Designing a nanobody against a DUF4913 domain-containing protein from Streptomycetaceae

Target sequence: MEEVLAVHRLLAQWAGFVAGVEDGYCWCAPEYHNDMACRDGLAEVWSALPAEPAAALRPVLDRWDARFRAATVPWPGHEEDVRWWRGRIPRLLEAEPGEPLSRGWPHGWDMMPFPRPDGVRVER

Starting nanobody, numbered sequentially along the chain: QVQLQESGGGLVQPGGSLRLSCAASGSTFSSYIMGWYRQPPGKQREWVATITSSGKTYYADSVKGRFAISRDNAKNTVYLQMNDLKPEDTAVYYCNAFRDMVSSWGQGTQVTVSS

This is the structural model for those sequences.
Amino acid sequence: MEEVLAVHRLLAQWAGFVAGVEDGYCWCAPEYHNDMACRDGLAEVWSALPAEPAAALRPVLDRWDARFRAATVPWPGHEEDVRWWRGRIPRLLEAEPGEPLSRGWPHGWDMMPFPRPDGVRVER
Amino acid sequence: QVQLQESGGGLVQPGGSLRLSCAASGSTFSSYIMGWYRQPPGKQREWVATITSSGKTYYADSVKGRFAISRDNAKNTVYLQMNDLKPEDTAVYYCNAFRDMVSSWGQGTQVTVSS
Repeated sequence: MEEVLAVHRLLAQWAGFVAGVEDGYCWCAPEYHNDMACRDGLAEVWSALPAEPAAALRPVLDRWDARFRAATVPWPGHEEDVRWWRGRIPRLLEAEPGEPLSRGWPHGWDMMPFPRPDGVRVER
Repeated sequence: QVQLQESGGGLVQPGGSLRLSCAASGSTFSSYIMGWYRQPPGKQREWVATITSSGKTYYADSVKGRFAISRDNAKNTVYLQMNDLKPEDTAVYYCNAFRDMVSSWGQGTQVTVSS
């Protein structure tokens, strides 16, 4: 019972985050990294779900995971592991109008160890 | 956190070669994305090269074909082989370790390319 309530809450957090990424992510790279903690929590709690709730909720998780994959691109040269979401960059980043870019990155993303990949756009 | 120490800088003539080393101390070296940056005199620090945890490499256009980044996870060391050096390669070279959106930097090693 507690596991089902926890998964419901974490799914709502994941869905809200994914929807925000689809619309254009407007926070810094460290915040993006922190925002994905809810998906880490989902993976952790999911293994404790009884079979019936897990089967009922799996289609919901799968739909939001698919939306996240569509809204992101992989890190350059990254091989997926069990936390595959951690290896993804938003396709759309928002920046302030007229903001100078650093190797293509907006403010708050300039610590990235490579130039902005072609698949990542910055909207100002 | 990881601590980084660069070595191998020096004075070299145009067309010459140098190999920079960066020793890392701390656990889990193999999980870091490692890189080299440089700061030319009077200019901002600029990206030079990156090697991922899986060993894939990326280079700035200005150094592609002349520089080679490599890593030895057993020795916790990343290298930058610099060939066909030019005066515009003169800079302080910095090692970078990147993980979880956080960079760690070394203190830098001076490379001077001059006649």

None of these binders has been made or tested; all structures and outcomes are computed predictions.

1. The binder's Ser30, in CDR1, has no steady contact with the target. How does Ser30→Ile affect recognition? Prediction: Recognition looks essentially the same. Isoleucine finds no lasting partner either, so trading a small polar side chain for a hydrophobic one probably matters little this far from the target. The starting design remains the current lead.

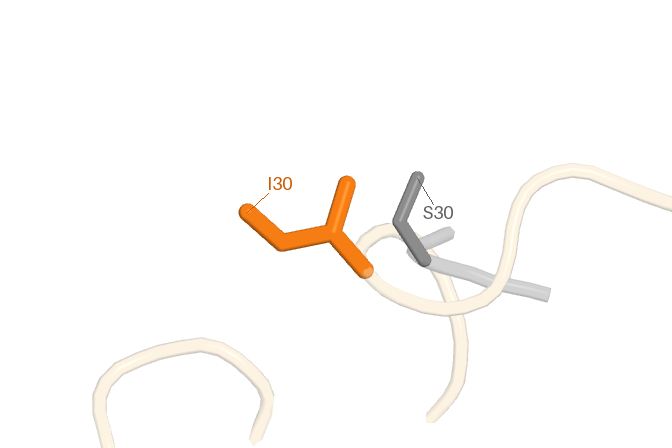
Ser30→Ile, with the old side chain in gray and the new one in orange; target residues, blue in other close-ups, are too distant to appear. These views use one predicted model apiece and draw its polar contacts as dashes; the description keeps to bonds found in a majority of the models.

2. In CDR2, the binder's Thr50 hydrogen-bonds to the backbone of target Pro113. Does Thr50→His help or harm binding? Prediction: It harms binding greatly. The mutant cannot be placed on the target with confidence. A likely reason is that the larger histidine ring cannot put a hydrogen-bonding group where threonine holds its hydroxyl. Thr50 stays.

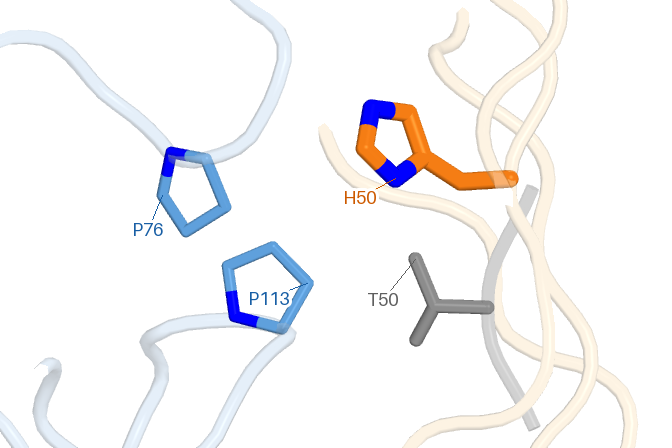
Thr50→His, shown with target Pro76 and Pro113.

3. The binder's Phe98, in CDR3, rests against target Trp75, Met111 and Pro113. Would Phe98→Met be worth keeping? Prediction: No, binding declines sharply with it. No reliable bound arrangement emerges. Methionine is hydrophobic but narrow and flexible, which suggests that this patch needs the broad, rigid face of a ring as well as nonpolar character.

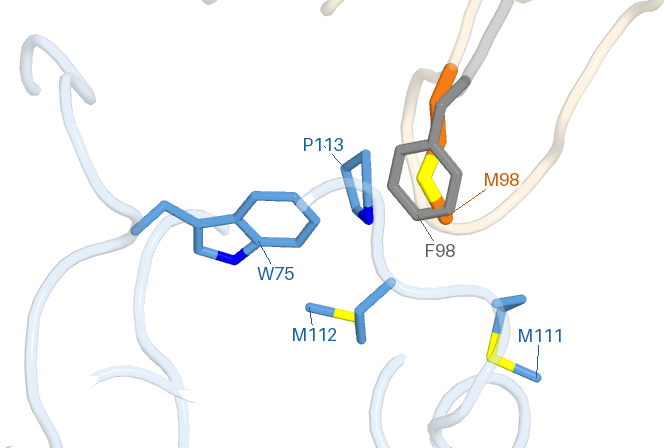
Phe98→Met among target Trp75, Met111, Met112 and Pro113.

4. The current lead still has Thr50 and its hydrogen bond to the backbone of target Pro113. Thr50→Trp: keep or toss? Prediction: Toss; binding becomes far worse. The mutant's position on the target is uncertain. Like histidine, tryptophan removes the hydroxyl and adds a bulky ring, so the cause could be the missing bond, crowding or both.

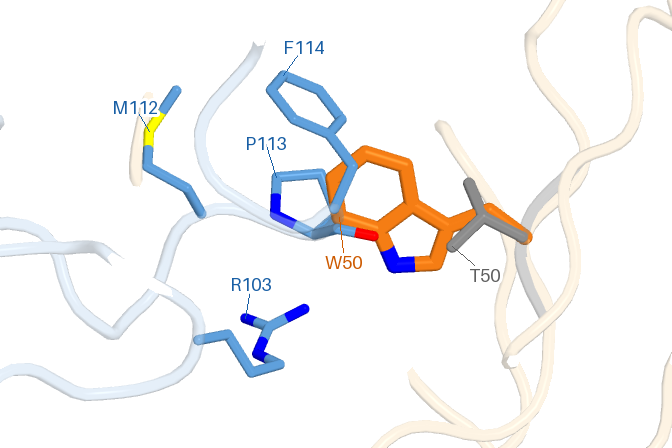
Thr50→Trp, laid onto the earlier design's pose, with target Arg103, Met112, Pro113 and Phe114.

5. Asp100, in the binder's CDR3, lies against His33 in a target helix. What does Asp100→Leu do to recognition? Prediction: Recognition suffers. Leucine still touches His33, but the neighbouring binder residue Met101 loses its contact with target Pro30. A small, negatively charged side chain may suit this spot beside a polar histidine better than a hydrocarbon does. Asp100 stays.

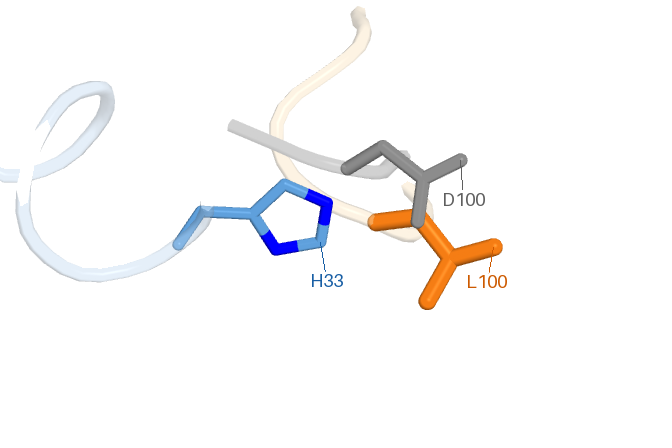
Asp100→Leu beside target His33.

6. Asp100→Val gives the binder a shorter hydrophobic side chain where the aspartate meets target His33. Put plainly, does it help or harm? Prediction: It harms binding severely. There is no trustworthy pose from which to read contacts. Both valine and leucine remove the charge, and valine's branching next to the backbone may also disturb the shape of CDR3.

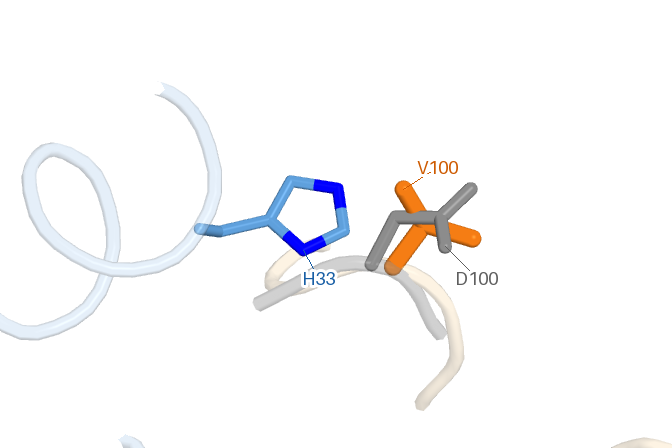
Asp100→Val beside target His33.

7. Phe98→Trp enlarges the binder's ring that sits against target Trp75, Met111 and Pro113. Is this swap worth adopting? Prediction: Yes, binding improves with it. Trp98 packs against Trp75 and Pro113, though no longer against Met111. Elsewhere, binder Ile33 and Tyr58 both gain contact with target Phe114, while binder Lys56 leaves target Gly77 and binder Met101 leaves target Pro30. The wider aromatic face plausibly suits the target's tryptophan and proline rings and lets the binder settle a little differently. This mutant becomes the current lead.

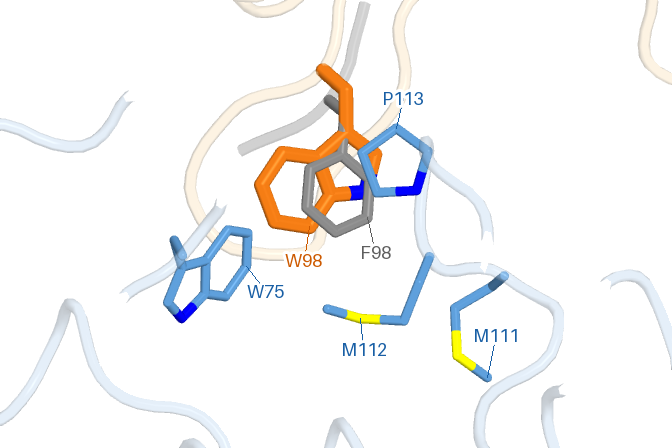
Phe98→Trp among target Trp75, Met111, Met112 and Pro113.

8. The binder's new Trp98 leans on target Trp75 and Pro113. Trp98→Ile: keep or toss? Prediction: Toss; binding worsens greatly. No convincing complex is found. Isoleucine, like methionine, is nonpolar but has no ring, which strengthens the inference that this position needs a large, flat aromatic side chain. Trp98 is carried forward.

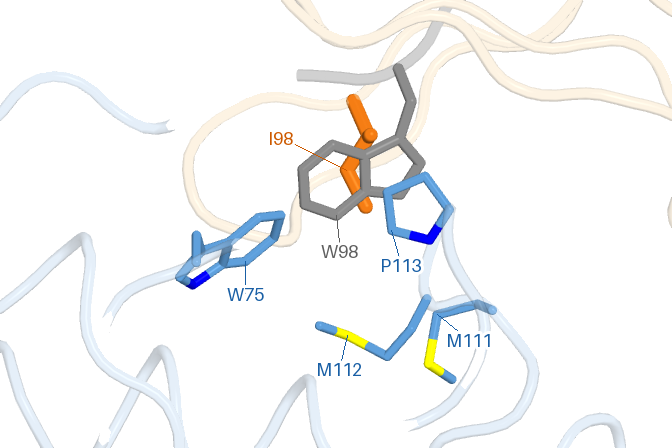
Trp98→Ile with target Trp75, Met111, Met112 and Pro113.

9. Ser53, in the binder's CDR2, only grazes target Gly77. How does Ser53→Thr change recognition? Prediction: Recognition looks about the same. Threonine has no steady target contact, and binder Ile33 and Tyr58 lose touch with target Phe114 at no evident cost. In this pose, position 53 seems too loosely engaged for an added methyl group to matter. The current lead keeps serine.

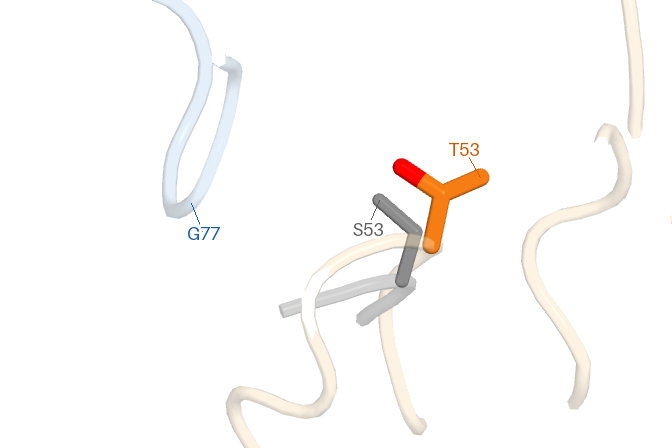
Ser53→Thr near target Gly77.

10. Next door in CDR2, the binder's Thr52 lightly brushes target Pro76 and Gly77. Is Thr52→Asn a help or a harm to binding? Prediction: A harm, and a large one. The mutant has no dependable placement on the target. Threonine's faint contacts do not explain so big an effect; perhaps its compact, branched shape supports the CDR2 loop in a way asparagine cannot. Thr52 stays.

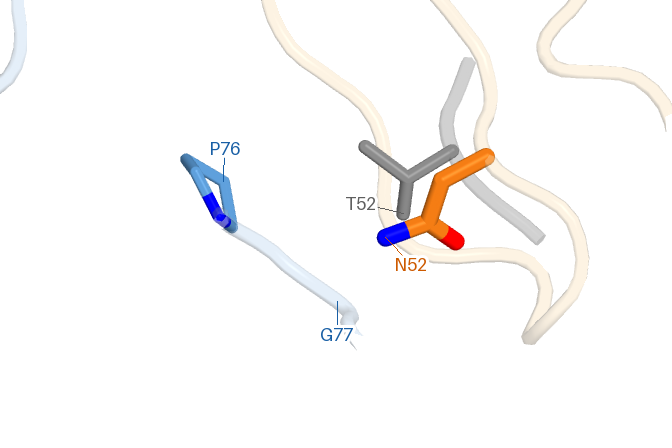
Thr52→Asn near target Pro76 and Gly77.

11. The binder's Ser54, also in CDR2, touches target Gly77 and hydrogen-bonds to its backbone. If Ser54→Leu were adopted, would it be worth keeping? Prediction: Yes, binding improves. Leu54 bonds to Gly77 backbone to backbone, which needs no hydroxyl, and lies along target Gly77, His78 and Glu79. Binder Thr52 now also packs against Gly77 and hydrogen-bonds to its backbone. The longer side chain appears to cover more of this target loop and draw CDR2 closer. The current lead now carries Ser54→Leu/Phe98→Trp.

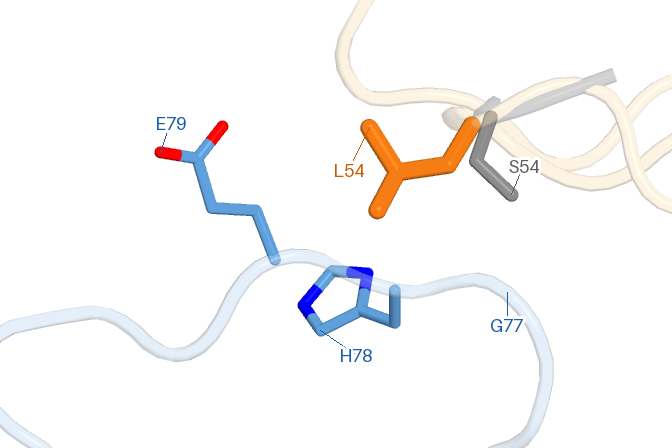
Ser54→Leu alongside target Gly77, His78 and Glu79.

12. In the current lead, Ser53 hydrogen-bonds to target His78 and to the backbone of target Gly77. Ser53→Tyr: keep or toss? Prediction: Toss; binding is far worse. Tyrosine touches His78 and hydrogen-bonds to it, but the bond to Gly77 is gone. Binder Thr52 and Leu54 lose their bonds to Gly77 too, and Thr52 loses its packing there. The large ring probably props the two loops apart, so one swap costs its neighbours their interactions.

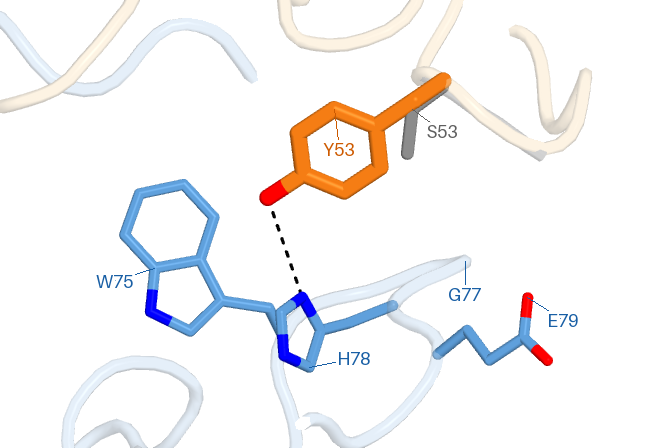
Ser53→Tyr with target Trp75, Gly77, His78 and Glu79.

13. The binder's Asp100 still rests against target His33. With Leu54 and Trp98 in place, what is the effect of Asp100→Leu on recognition? Prediction: Recognition suffers again. The leucine's backbone hydrogen-bonds to His33, and the residue now contacts target Arg86. These new contacts do not account for the decline. With a histidine and a positively charged arginine nearby, the site may simply favor an acidic side chain, so Asp100 is retained.

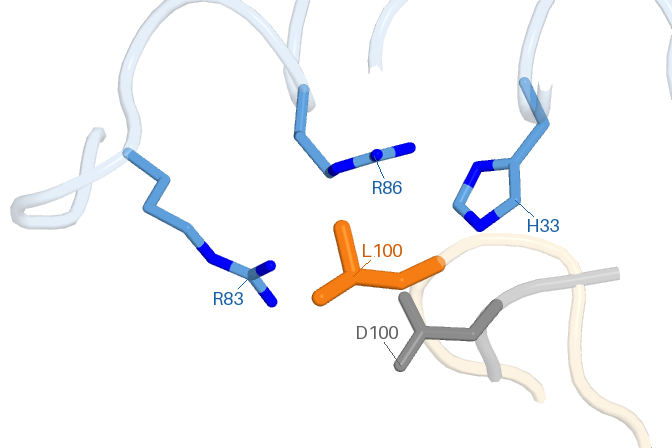
Asp100→Leu with target His33, Arg83 and Arg86.

14. With Leu54 beside it, the binder's Ser53 bonds to target His78 and the Gly77 backbone. Does Ser53→Thr help or harm in this setting? Prediction: It helps binding. Threonine makes the same hydrogen bonds, so the contacts alone do not explain the gain. Its methyl group may steady the hydroxyl in a bonding orientation, which would fit the neutral result in mutant 9, where those bonds are absent. Thr53 joins the current lead.

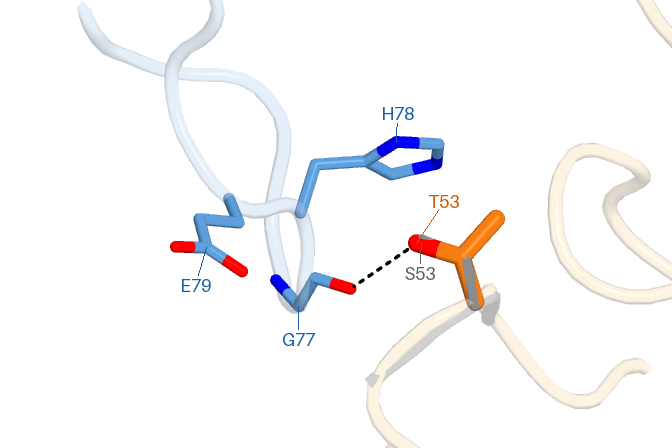
Ser53→Thr alongside target Gly77, His78 and Glu79.

15. The binder's Ile33, in CDR1, nestles against target Trp75, Pro113 and Phe114. Would Ile33→Glu be worth keeping? Prediction: No, binding declines with it. Of those partners, glutamate retains only Pro113. A charged group is costly to pull out of water and is probably a poor match for these largely nonpolar rings. Ile33 stays.

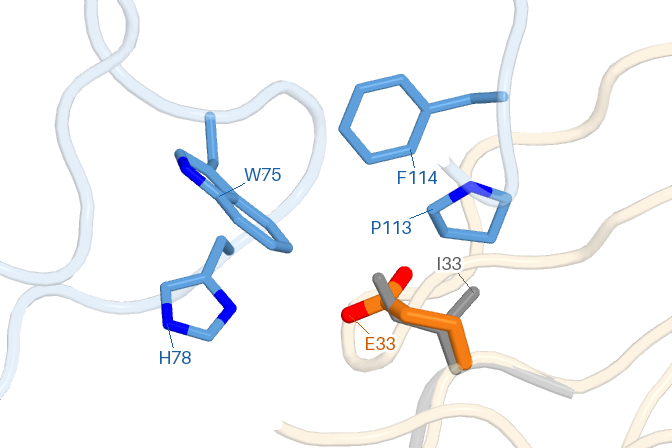
Ile33→Glu among target Trp75, His78, Pro113 and Phe114.

16. Ile33→Leu moves the branch point of the binder side chain that meets target Trp75, Pro113 and Phe114. Keep or toss? Prediction: Toss; binding worsens by a wide margin. Leucine touches the same target residues, and the backbone of binder Asp100 gains a hydrogen bond to target His33. However, binder Trp98 loses a hydrogen bond to the backbone of target Met111 that it makes in the current lead. The altered shape may nudge Trp98 out of position, suggesting that hydrophobicity alone is not enough here.

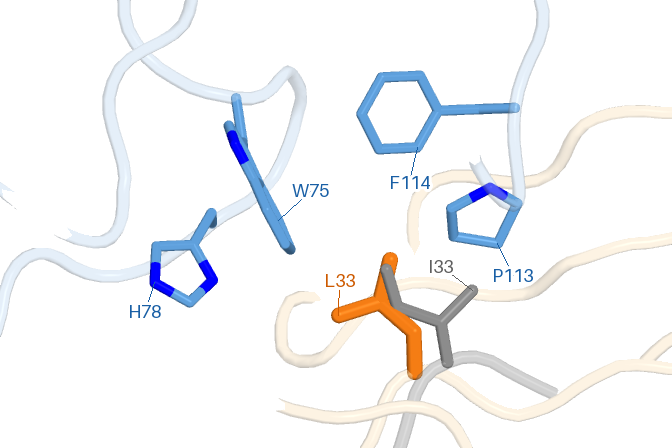
Ile33→Leu among target Trp75, His78, Pro113 and Phe114.

The best design overall carries Ser53→Thr/Ser54→Leu/Phe98→Trp. It is predicted to bind far better than the starting nanobody, and its interface is modelled with confidence.

Final sequence: QVQLQESGGGLVQPGGSLRLSCAASGSTFSSYIMGWYRQPPGKQREWVATITTLGKTYYADSVKGRFAISRDNAKNTVYLQMNDLKPEDTAVYYCNAWRDMVSSWGQGTQVTVSS

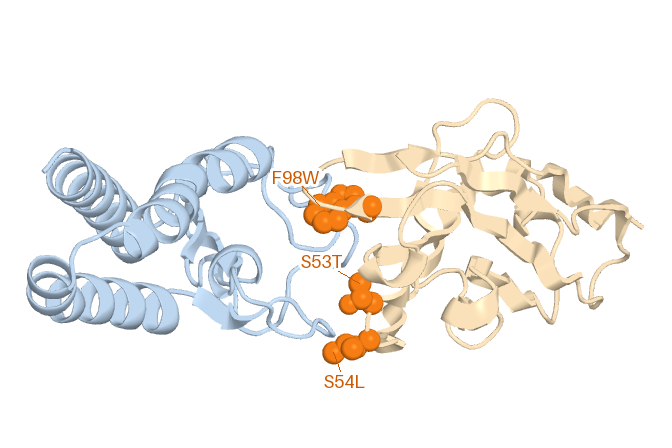
The whole final complex, with the target in pale blue, the binder in pale orange and the side chains of Ser53→Thr/Ser54→Leu/Phe98→Trp as orange spheres.

The predictions favor a binder that fits closely against the target's nonpolar loop residues Trp75, Pro113 and Phe114. Binder position 98 needs an aromatic ring, preferably tryptophan, which can also hydrogen-bond to the backbone of target Met111. Binder position 33 does best with isoleucine, and position 50 with a threonine that bonds to the Pro113 backbone.

Along the target loop from Gly77 to Glu79, the predictions favor compact hydrogen-bonding threonines at binder positions 52 and 53, followed by leucine at 54 to add packing. Beside target His33, they favor aspartate at binder position 100. The interface also includes binder Trp47 on target Arg103 and Pro115, binder Lys56 on target Pro76, binder Tyr58 on target Pro76, Phe114 and Pro115, and binder Met101 on target Ala29, His33 and Met112, although no swap tests these positions.

The binder changes to avoid, by these predictions, are bulky rings at 50 or 53, asparagine at 52, non-aromatic side chains at 98, leucine or valine at 100, and glutamate or even the closely related leucine in place of Ile33.